Side-chain replacements in a nanobody directed at a bacterial PDZ domain

The surface covered by the binder in this study is a group of beta strands and their adjoining loops, mostly in the C-terminal half of the target, a PDZ domain-containing protein from Methylacidiphilum kamchatkense. The binder is a nanobody with three variable loops, CDR1, CDR2 and CDR3. All structures and effects on binding are computed predictions and may be mistaken.

Target sequence: MTVTGDLQNVFGGLHVVDLDPTLRSRLSLSPKATGIYLVDVEGGYPAFDLLYPGDVIEEIRRPGSAPIKIHSVAEFLQLINQIPATESVAVFLQRGNNQMFVLLKP

Starting nanobody sequence: QVQLVESGGGLVQPGGRLRLSCAASGFALEFDFMQWYRQSPGTERELVAAILSDDSYTDYGDSVKGRFTISRDNAKTTVYLEMNSLKPEDTATYYCSAQGRKHFYWGRGTQVTVSS

Co-folded model of the target and the binder:
């Protein structure tokens, strides 16, 4: 499990893990589902009350940019470490049986 | 106190066009991120389109990309969904959603039926 606790941008306070076959099965996801699984969101961070434990983050989209598909926690960390503290970012995610966009704001 | 009211749904033939509207009232200036979703009978609700208040970000579900366009009016109180080249599989109840700082808000939906 990877934590983003001290990031100064909208992605601070996340506890995430890679998807694997066992997790896809337990969540009733497609065997080919991509993304990262959100284990927890710490209170006091921008994502609290917008992202929830159980979400699968599939894409992020920065202002003026094309969507970036997320295949692993390692890839996710590389991307979010470059995001300025003042930047809003949209997240495309699976929540239960629904896909949705969520805007994270500083 | 916040209300989202969809309109513009109806019956249309394949290949036709419709324009949906979603009027926001209450504290509309708090709505930075507005979206359209749809739900067909027997299916789950799916994303159709999303737009930020300043139009710097728009996105679409894969099944409607290139055919549907989301936009907002100058007052930022109404969001539109322009639907072109409609297909029978676009038949659904279409819902407007708004994201405030703390809450998501949903309209009651408007029916779109595409049939010969």
């Amino acid at each position: 499990m990877t934590v983003t606790g001290d990031l100064q941008n909208v992605f601070g306070g996340l506890h995430v893990v890679d998807l694997d076959p066992t997790l896809r099965s337990r969540l009733s996801l497609s065997p080919k589902a991509t993304g990262i699984y959100l284990v927890d969101v710490e209170g006091g961070y921008p994502a609290f009350d917008l992202l929830y434990p159980g979400d699968v983050i599939e894409e992020i989209r920065r202002p003026g940019s094309a969507p970036i598909k997320i295949h692993s926690v390692a890839e996710f960390l590389q991307l979010i470490n470059q995001i300025p503290a003042t930047e809003s970012v949209a997240v495309f995610l699976q929540r239960g049986n629904n896909q949705m966009f969520v805007l994270l704001k500083p | 106190q916040v209300q989202l009211v969809e309109s513009g749904g109806g019956l249309v033939q394949p290949g036709g066009r419709l324009r949906l509207s979603c009027a926001a009232s209450g504290f509309a200036l708090e709505f930075d991120f507005m979206q359209w979703y749809r739900q067909s009978p027997g299916t789950e609700r799916e994303l159709v389109a999303a737009i930020l208040s300043d139009d710097s970000y728009t996105d679409y579900g894969d099944s409607v990309k290139g055919r549907f366009t989301i936009s907002r009016d100058n007052a930022k109180t109404t969001v539109y969904l322009e639907m072109n080249s409609l297909k029978p599989e676009d038949t659904a109840t279409y819902y407007c959603s708004a994201q405030g700082r703390k809450h998501f808000y949903w309209g009651r939906g408007t029916q779109v039926t595409v049939s010969s």

Residues are numbered sequentially along each chain, without an antibody numbering scheme. Every replacement is in the binder, and each trial is compared with the parent sequence, the best design up to that point. The starting nanobody has no reliably modelled position on the target.

The first trial combines F33N and Q35R in CDR1 with Q99I and R101W in CDR3, and is predicted to impair binding. Neither design can be placed with confidence, so contacts offer no explanation, and the parent sequence stays.

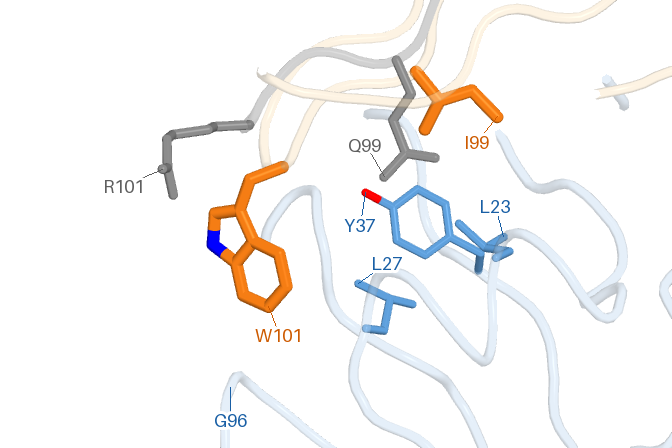
R101W and Q99I near target Leu23, Leu27, Tyr37 and Gly96, with the old binder laid onto the new pose (old side chains gray, new ones orange, target residues blue). Here and below, any dashes link polar atoms that lie close in one sampled model; only those that persist from model to model count as bonds in the text.

Y57L in CDR2, together with R101G in CDR3, is predicted to improve binding. A defined complex now emerges, with binder Leu57 against target Arg61 and binder Gly101 grazing target Leu50. Removing an arginine may ease the approach to that nonpolar residue, although the effects of the two replacements cannot be separated. Both are carried forward.

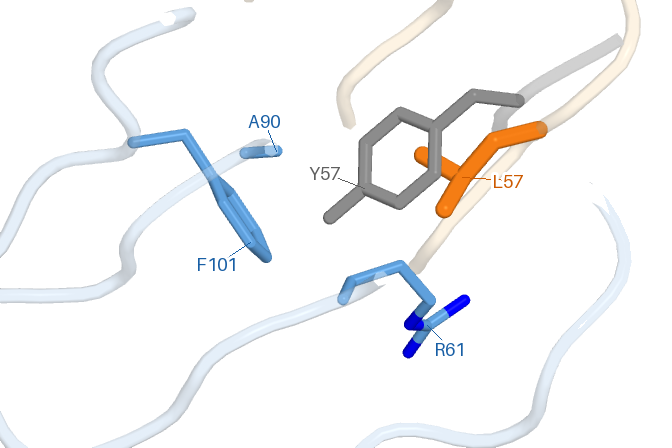
Y57L with target Arg61, Ala90 and Phe101.

The set D32Y, Q35L, D59E and Q99F is predicted to impair binding severely. In the parent sequence, binder Asp32 and Asp59 form salt bridges with target Lys105 and Arg61, while binder Gln35 and Gln99 hydrogen-bond to the backbone of target Phe101 and Leu103. Leucine and phenylalanine side chains cannot make such bonds, nor can tyrosine supply the negative charge. These losses plausibly explain why the variant has no dependable pose, and it is discarded.

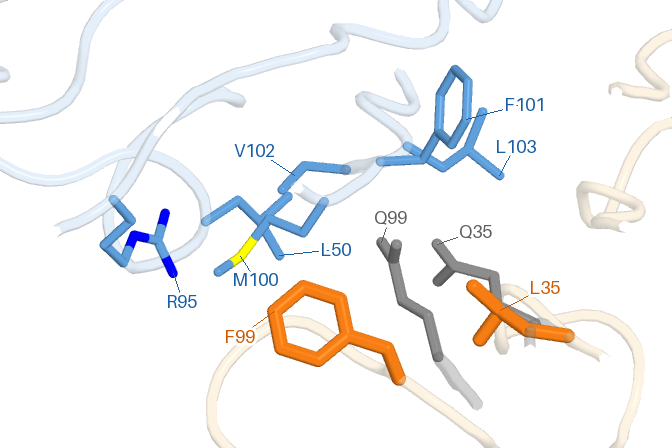
Q99F and Q35L with target Leu50, Arg95 and Met100 through Leu103.

K102T in CDR3 is predicted to leave binding essentially unchanged. Binder Lys102 hydrogen-bonds to the backbone of target Pro46 and Phe48 and rests against Leu50, whereas the shorter threonine keeps only the Leu50 contact. The bonds appear to add little, perhaps because water satisfies a flexible lysine equally well. The parent sequence is retained.

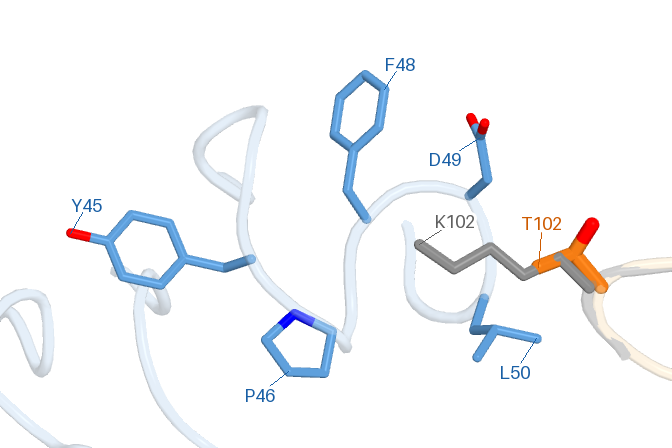
K102T with target Tyr45, Pro46, Phe48, Asp49 and Leu50.

Introducing D32E, F33Y, L57G and F104L together is predicted to impair binding. The original binder residues meet target Lys105, Phe101, Arg61 and the nonpolar group of Leu50, Met100 and Val102, respectively. The variant cannot be positioned reliably and is dropped. Its smaller side chains at 57 and 104 may give up useful packing, but no single cause is isolated.

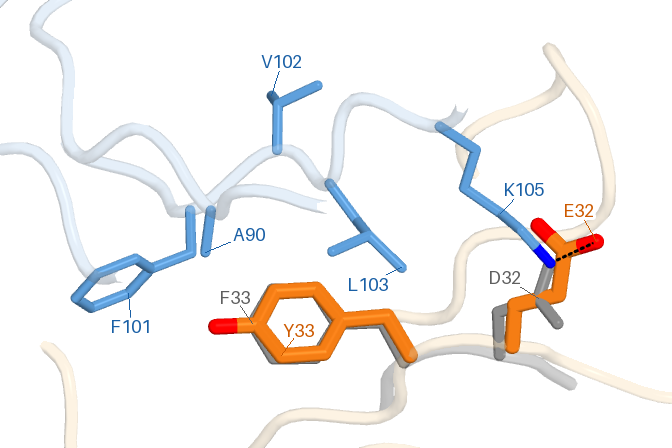
F33Y and D32E with target Ala90, Phe101, Val102, Leu103 and Lys105.

On its own, F33L in CDR1 is predicted to improve binding. Binder Phe33 lies against target Phe101, and leucine reaches Val102 as well, suggesting that a branched side chain fits this strand more closely than a flat ring. Elsewhere, binder Ser56 gains contact with target Pro63 and binder Leu57 with Phe101, while binder Tyr37 loses a hydrogen bond to the Phe101 backbone. Leu33 enters the parent sequence.

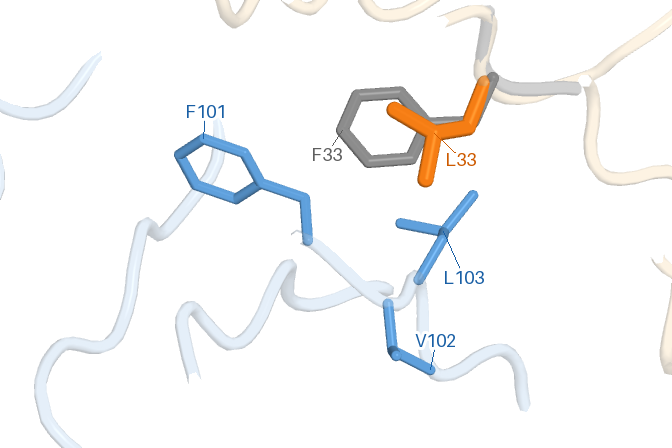
F33L with target Phe101, Val102 and Leu103.

A large loss of binding is predicted for Q99R in CDR3. Binder Gln99 both lies against target Leu103 and hydrogen-bonds to its backbone, and with arginine no credible pose remains. The longer, charged side chain probably cannot reproduce the close fit of the neutral amide. Glutamine is kept.

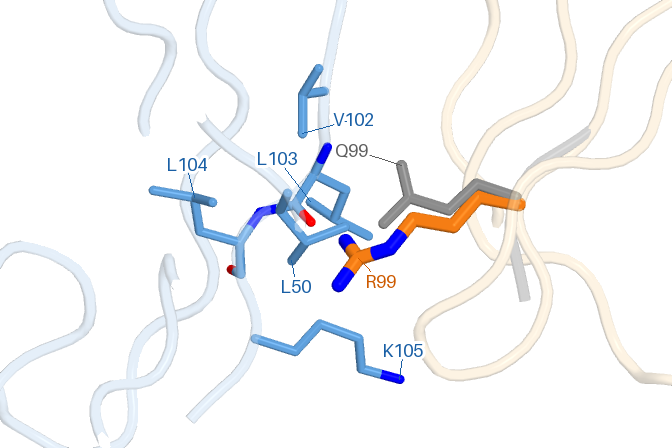
Q99R with target Leu50 and Val102 through Lys105, the variant laid onto the earlier design's pose.

M34V, S53G, D55I and G100A are jointly predicted to improve binding. None of the old residues holds a steady contact, and of the new ones only Ile55 in CDR2 does, settling against target Arg61, Pro63 and Ser88. A nonpolar side chain suits the proline ring and the hydrocarbon stem of arginine, making D55I a likely but unproven contributor. All four are adopted, although binder Asp32 loses packing against target Leu103 and Lys105, and binder Tyr37 against Met100.

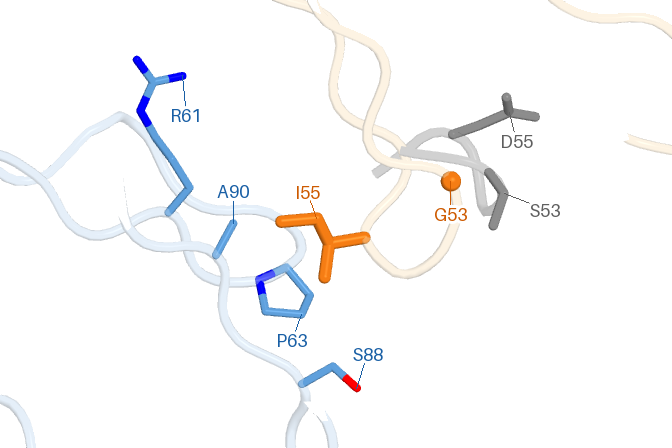
D55I and S53G with target Arg61, Pro63, Ser88 and Ala90, the old binder laid onto the new pose.

Pairing L33F with D59L is predicted to impair binding greatly. The restored binder Phe33 keeps target Phe101 but loses Val102. In CDR2, Leu59 touches target Arg61 and Phe101 but cannot form the salt bridge that aspartate makes with Arg61. Both changes could contribute, and neither is kept.

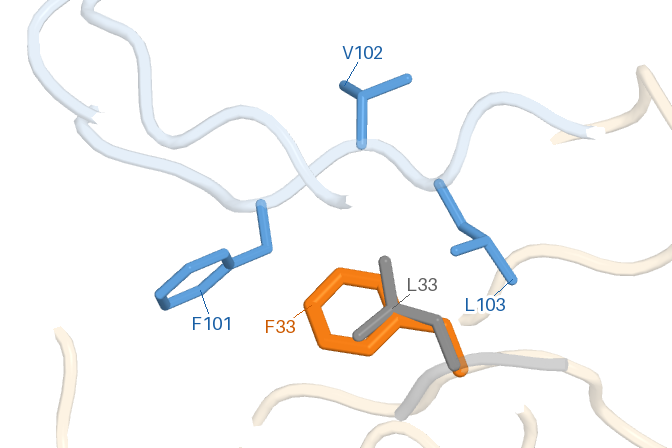
L33F with target Phe101, Val102 and Leu103.

The combination of A28K, L52N, K102T and H103K is predicted to improve binding. Binder positions 28 and 103 make no steady contact before or after, position 52 trades a glancing touch on target Ala90 for one on Leu103, and Thr102 again keeps only Leu50. The gains lie elsewhere, as binder Ile55 reaches target Ala90 and forms a backbone-to-backbone hydrogen bond with Gly64, and binder Leu57 meets Phe101. Binder Phe104 leaves target Leu50. The benefit may therefore be indirect, through a reseated CDR2, and the variant becomes the parent sequence.

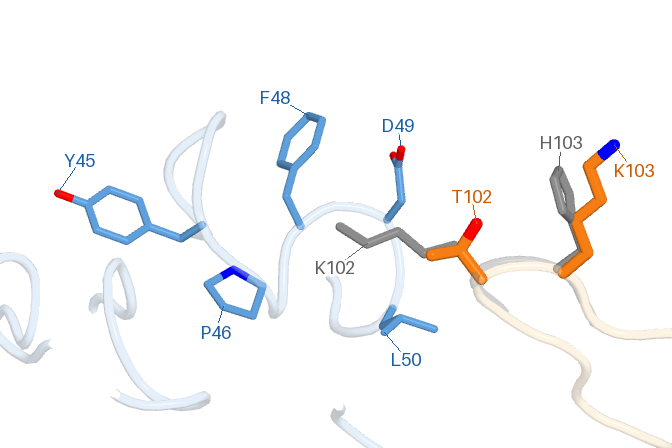
K102T and H103K with target Tyr45, Pro46, Phe48, Asp49 and Leu50.

For L33F with D59A, the prediction is a severe impairment of binding. Binder Phe33 now touches target Ala90 and Leu103 as well as Phe101 and Val102, but Ala59 lacks the Arg61 salt bridge. Binder Ile55 also loses its bond to target Gly64, and binder Phe104 its contact with Met100. Broader contact at one position evidently need not make a better interface, and the pair is rejected.

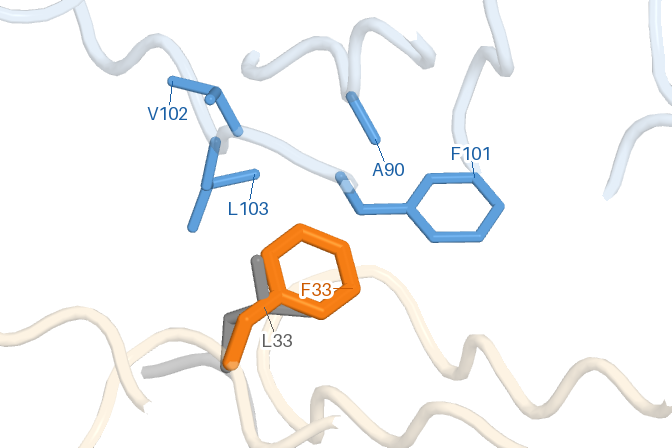
L33F with target Ala90, Phe101, Val102 and Leu103.

A50I, S56V, D59M and G101H are predicted to impair binding strongly as a group. Binder positions 50 and 59 stay against target Phe101, and position 101 still only brushes Leu50. Methionine gives up the Arg61 salt bridge without finding a new partner, and Val56 loses the faint contact of serine with target Gly64. The lost bridge is a plausible cause, though crowding by the larger Ile50 is also possible. The parent sequence stands.

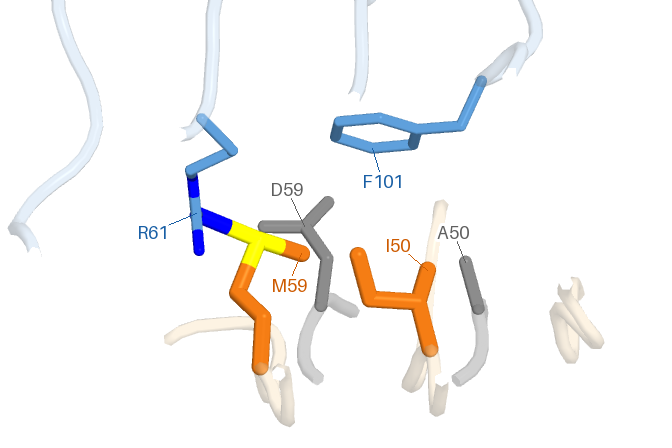
D59M and A50I with target Arg61 and Phe101.

Little change in binding is predicted when I55H accompanies S56F. Binder Ile55 covers target Arg61, Pro63, Ser88, Ala90 and Leu103 and bonds through its backbone to Gly64, while histidine makes no lasting contact. Binder Phe56, however, takes over that packing and adds target Arg62 and Val89. The patch seems to accept a hydrophobic side chain from either position, and the parent sequence is unchanged.

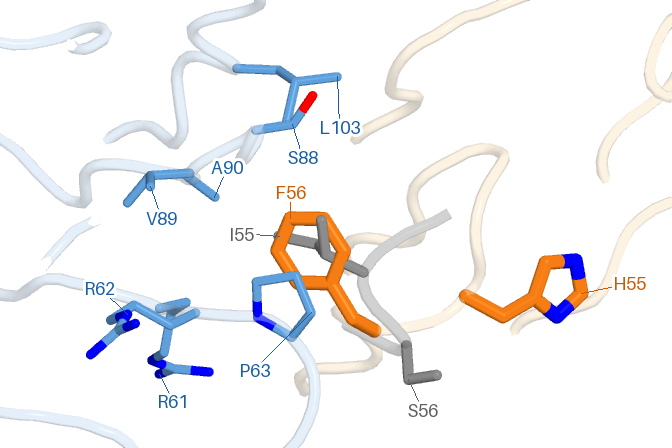
S56F and I55H with target Arg61, Arg62, Pro63, Ser88, Val89, Ala90 and Leu103.

Within CDR3, Q99E plus T102Y is predicted to impair binding. Binder Glu99 retains the contacts with target Leu103 and adds Leu50, while position 102 leaves Leu50 to hydrogen-bond with the backbone of target Lys105 and Pro106. The contacts alone do not explain the result, though placing a carboxylate between leucines may be costly. Neither replacement is retained.

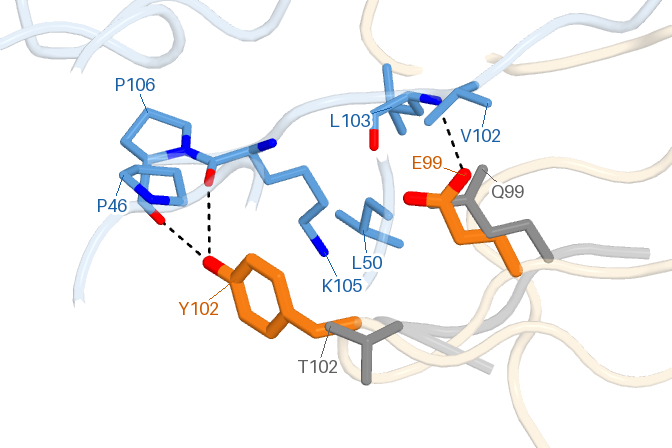
Q99E and T102Y with target Pro46, Leu50, Val102, Leu103, Lys105 and Pro106.

The single replacement I55M is predicted to impair binding. Methionine holds none of the packing of binder Ile55, and the backbone bond to target Gly64 disappears. Binder Ser56 picks up target Pro63, but apparently cannot compensate as the larger phenylalanine does. Hydrophobicity alone thus seems insufficient at 55, where the more rigid, branched isoleucine stays.

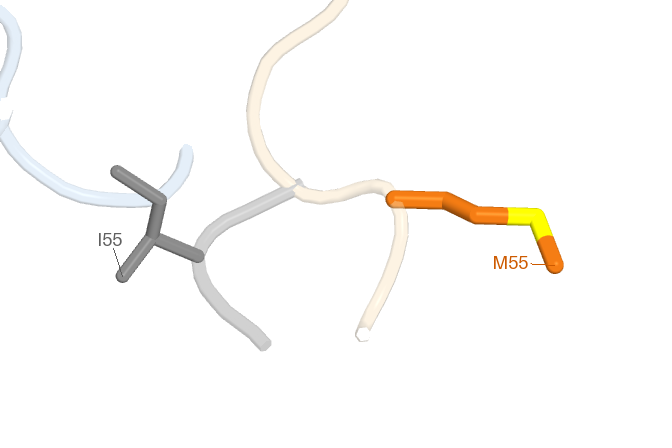
I55M, with the old binder laid onto the new pose and no target residue close enough to be drawn.

E30G with D59Y is predicted to improve binding. Binder position 30 has no steady contact in either form. Tyr59 gives up the Arg61 salt bridge but keeps target Phe101 and reaches Phe92, while the backbone of binder Thr58 now hydrogen-bonds to Arg61. The bridge is therefore dispensable, perhaps because tyrosine offers aromatic packing that leucine, alanine and methionine do not, although a contribution from E30G cannot be excluded. Both replacements are kept.

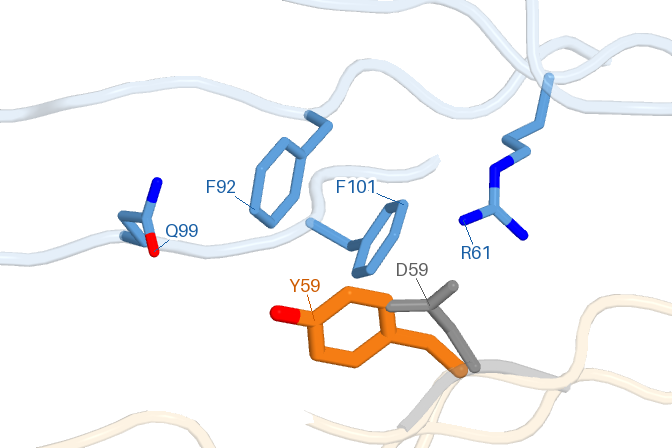
D59Y with target Arg61, Phe92, Gln99 and Phe101.

This variant is the best overall, with a confidently modelled interface and far better predicted binding than the starting nanobody.

Final nanobody sequence: QVQLVESGGGLVQPGGRLRLSCAASGFKLGFDLVQWYRQSPGTERELVAAINGDISLTYYGDSVKGRFTISRDNAKTTVYLEMNSLKPEDTATYYCSAQAGTKFYWGRGTQVTVSS

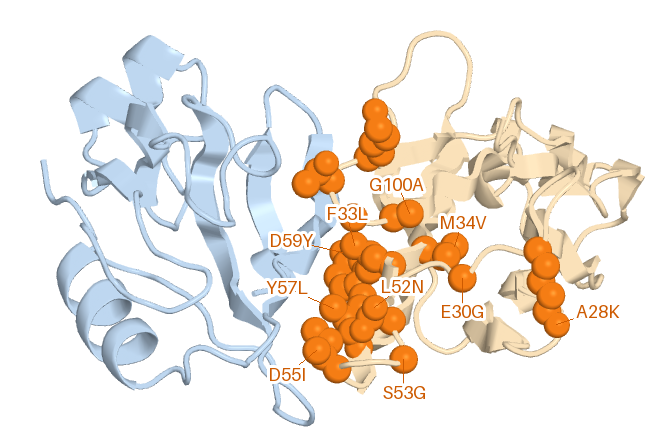
The final complex, with the target in pale blue, the binder in pale orange and side chains that differ from the start as orange spheres.

The predictions favor a binder that covers the target strand from Met100 to Leu103 with nonpolar side chains and meets its backbone with neutral amides. Binder Leu33, Leu47, Ala50, Leu57 and Tyr59 surround target Phe101, with the tyrosine extending to Phe92, and binder Phe104 covers Met100 and Val102. Binder Gln35 and Gln99 supply the hydrogen bonds to the strand. On the flanks, the models favor isoleucine at binder position 55, or a phenylalanine beside it, for the patch around target Pro63, and they pair binder Asp32 and Asp54 with target Lys105, although these salt bridges are not tested in isolation. They argue against arginine at 99, methionine at 55 and phenylalanine at 33 and, less directly, against exchanging Asp59 for an aliphatic residue that brings no new partner.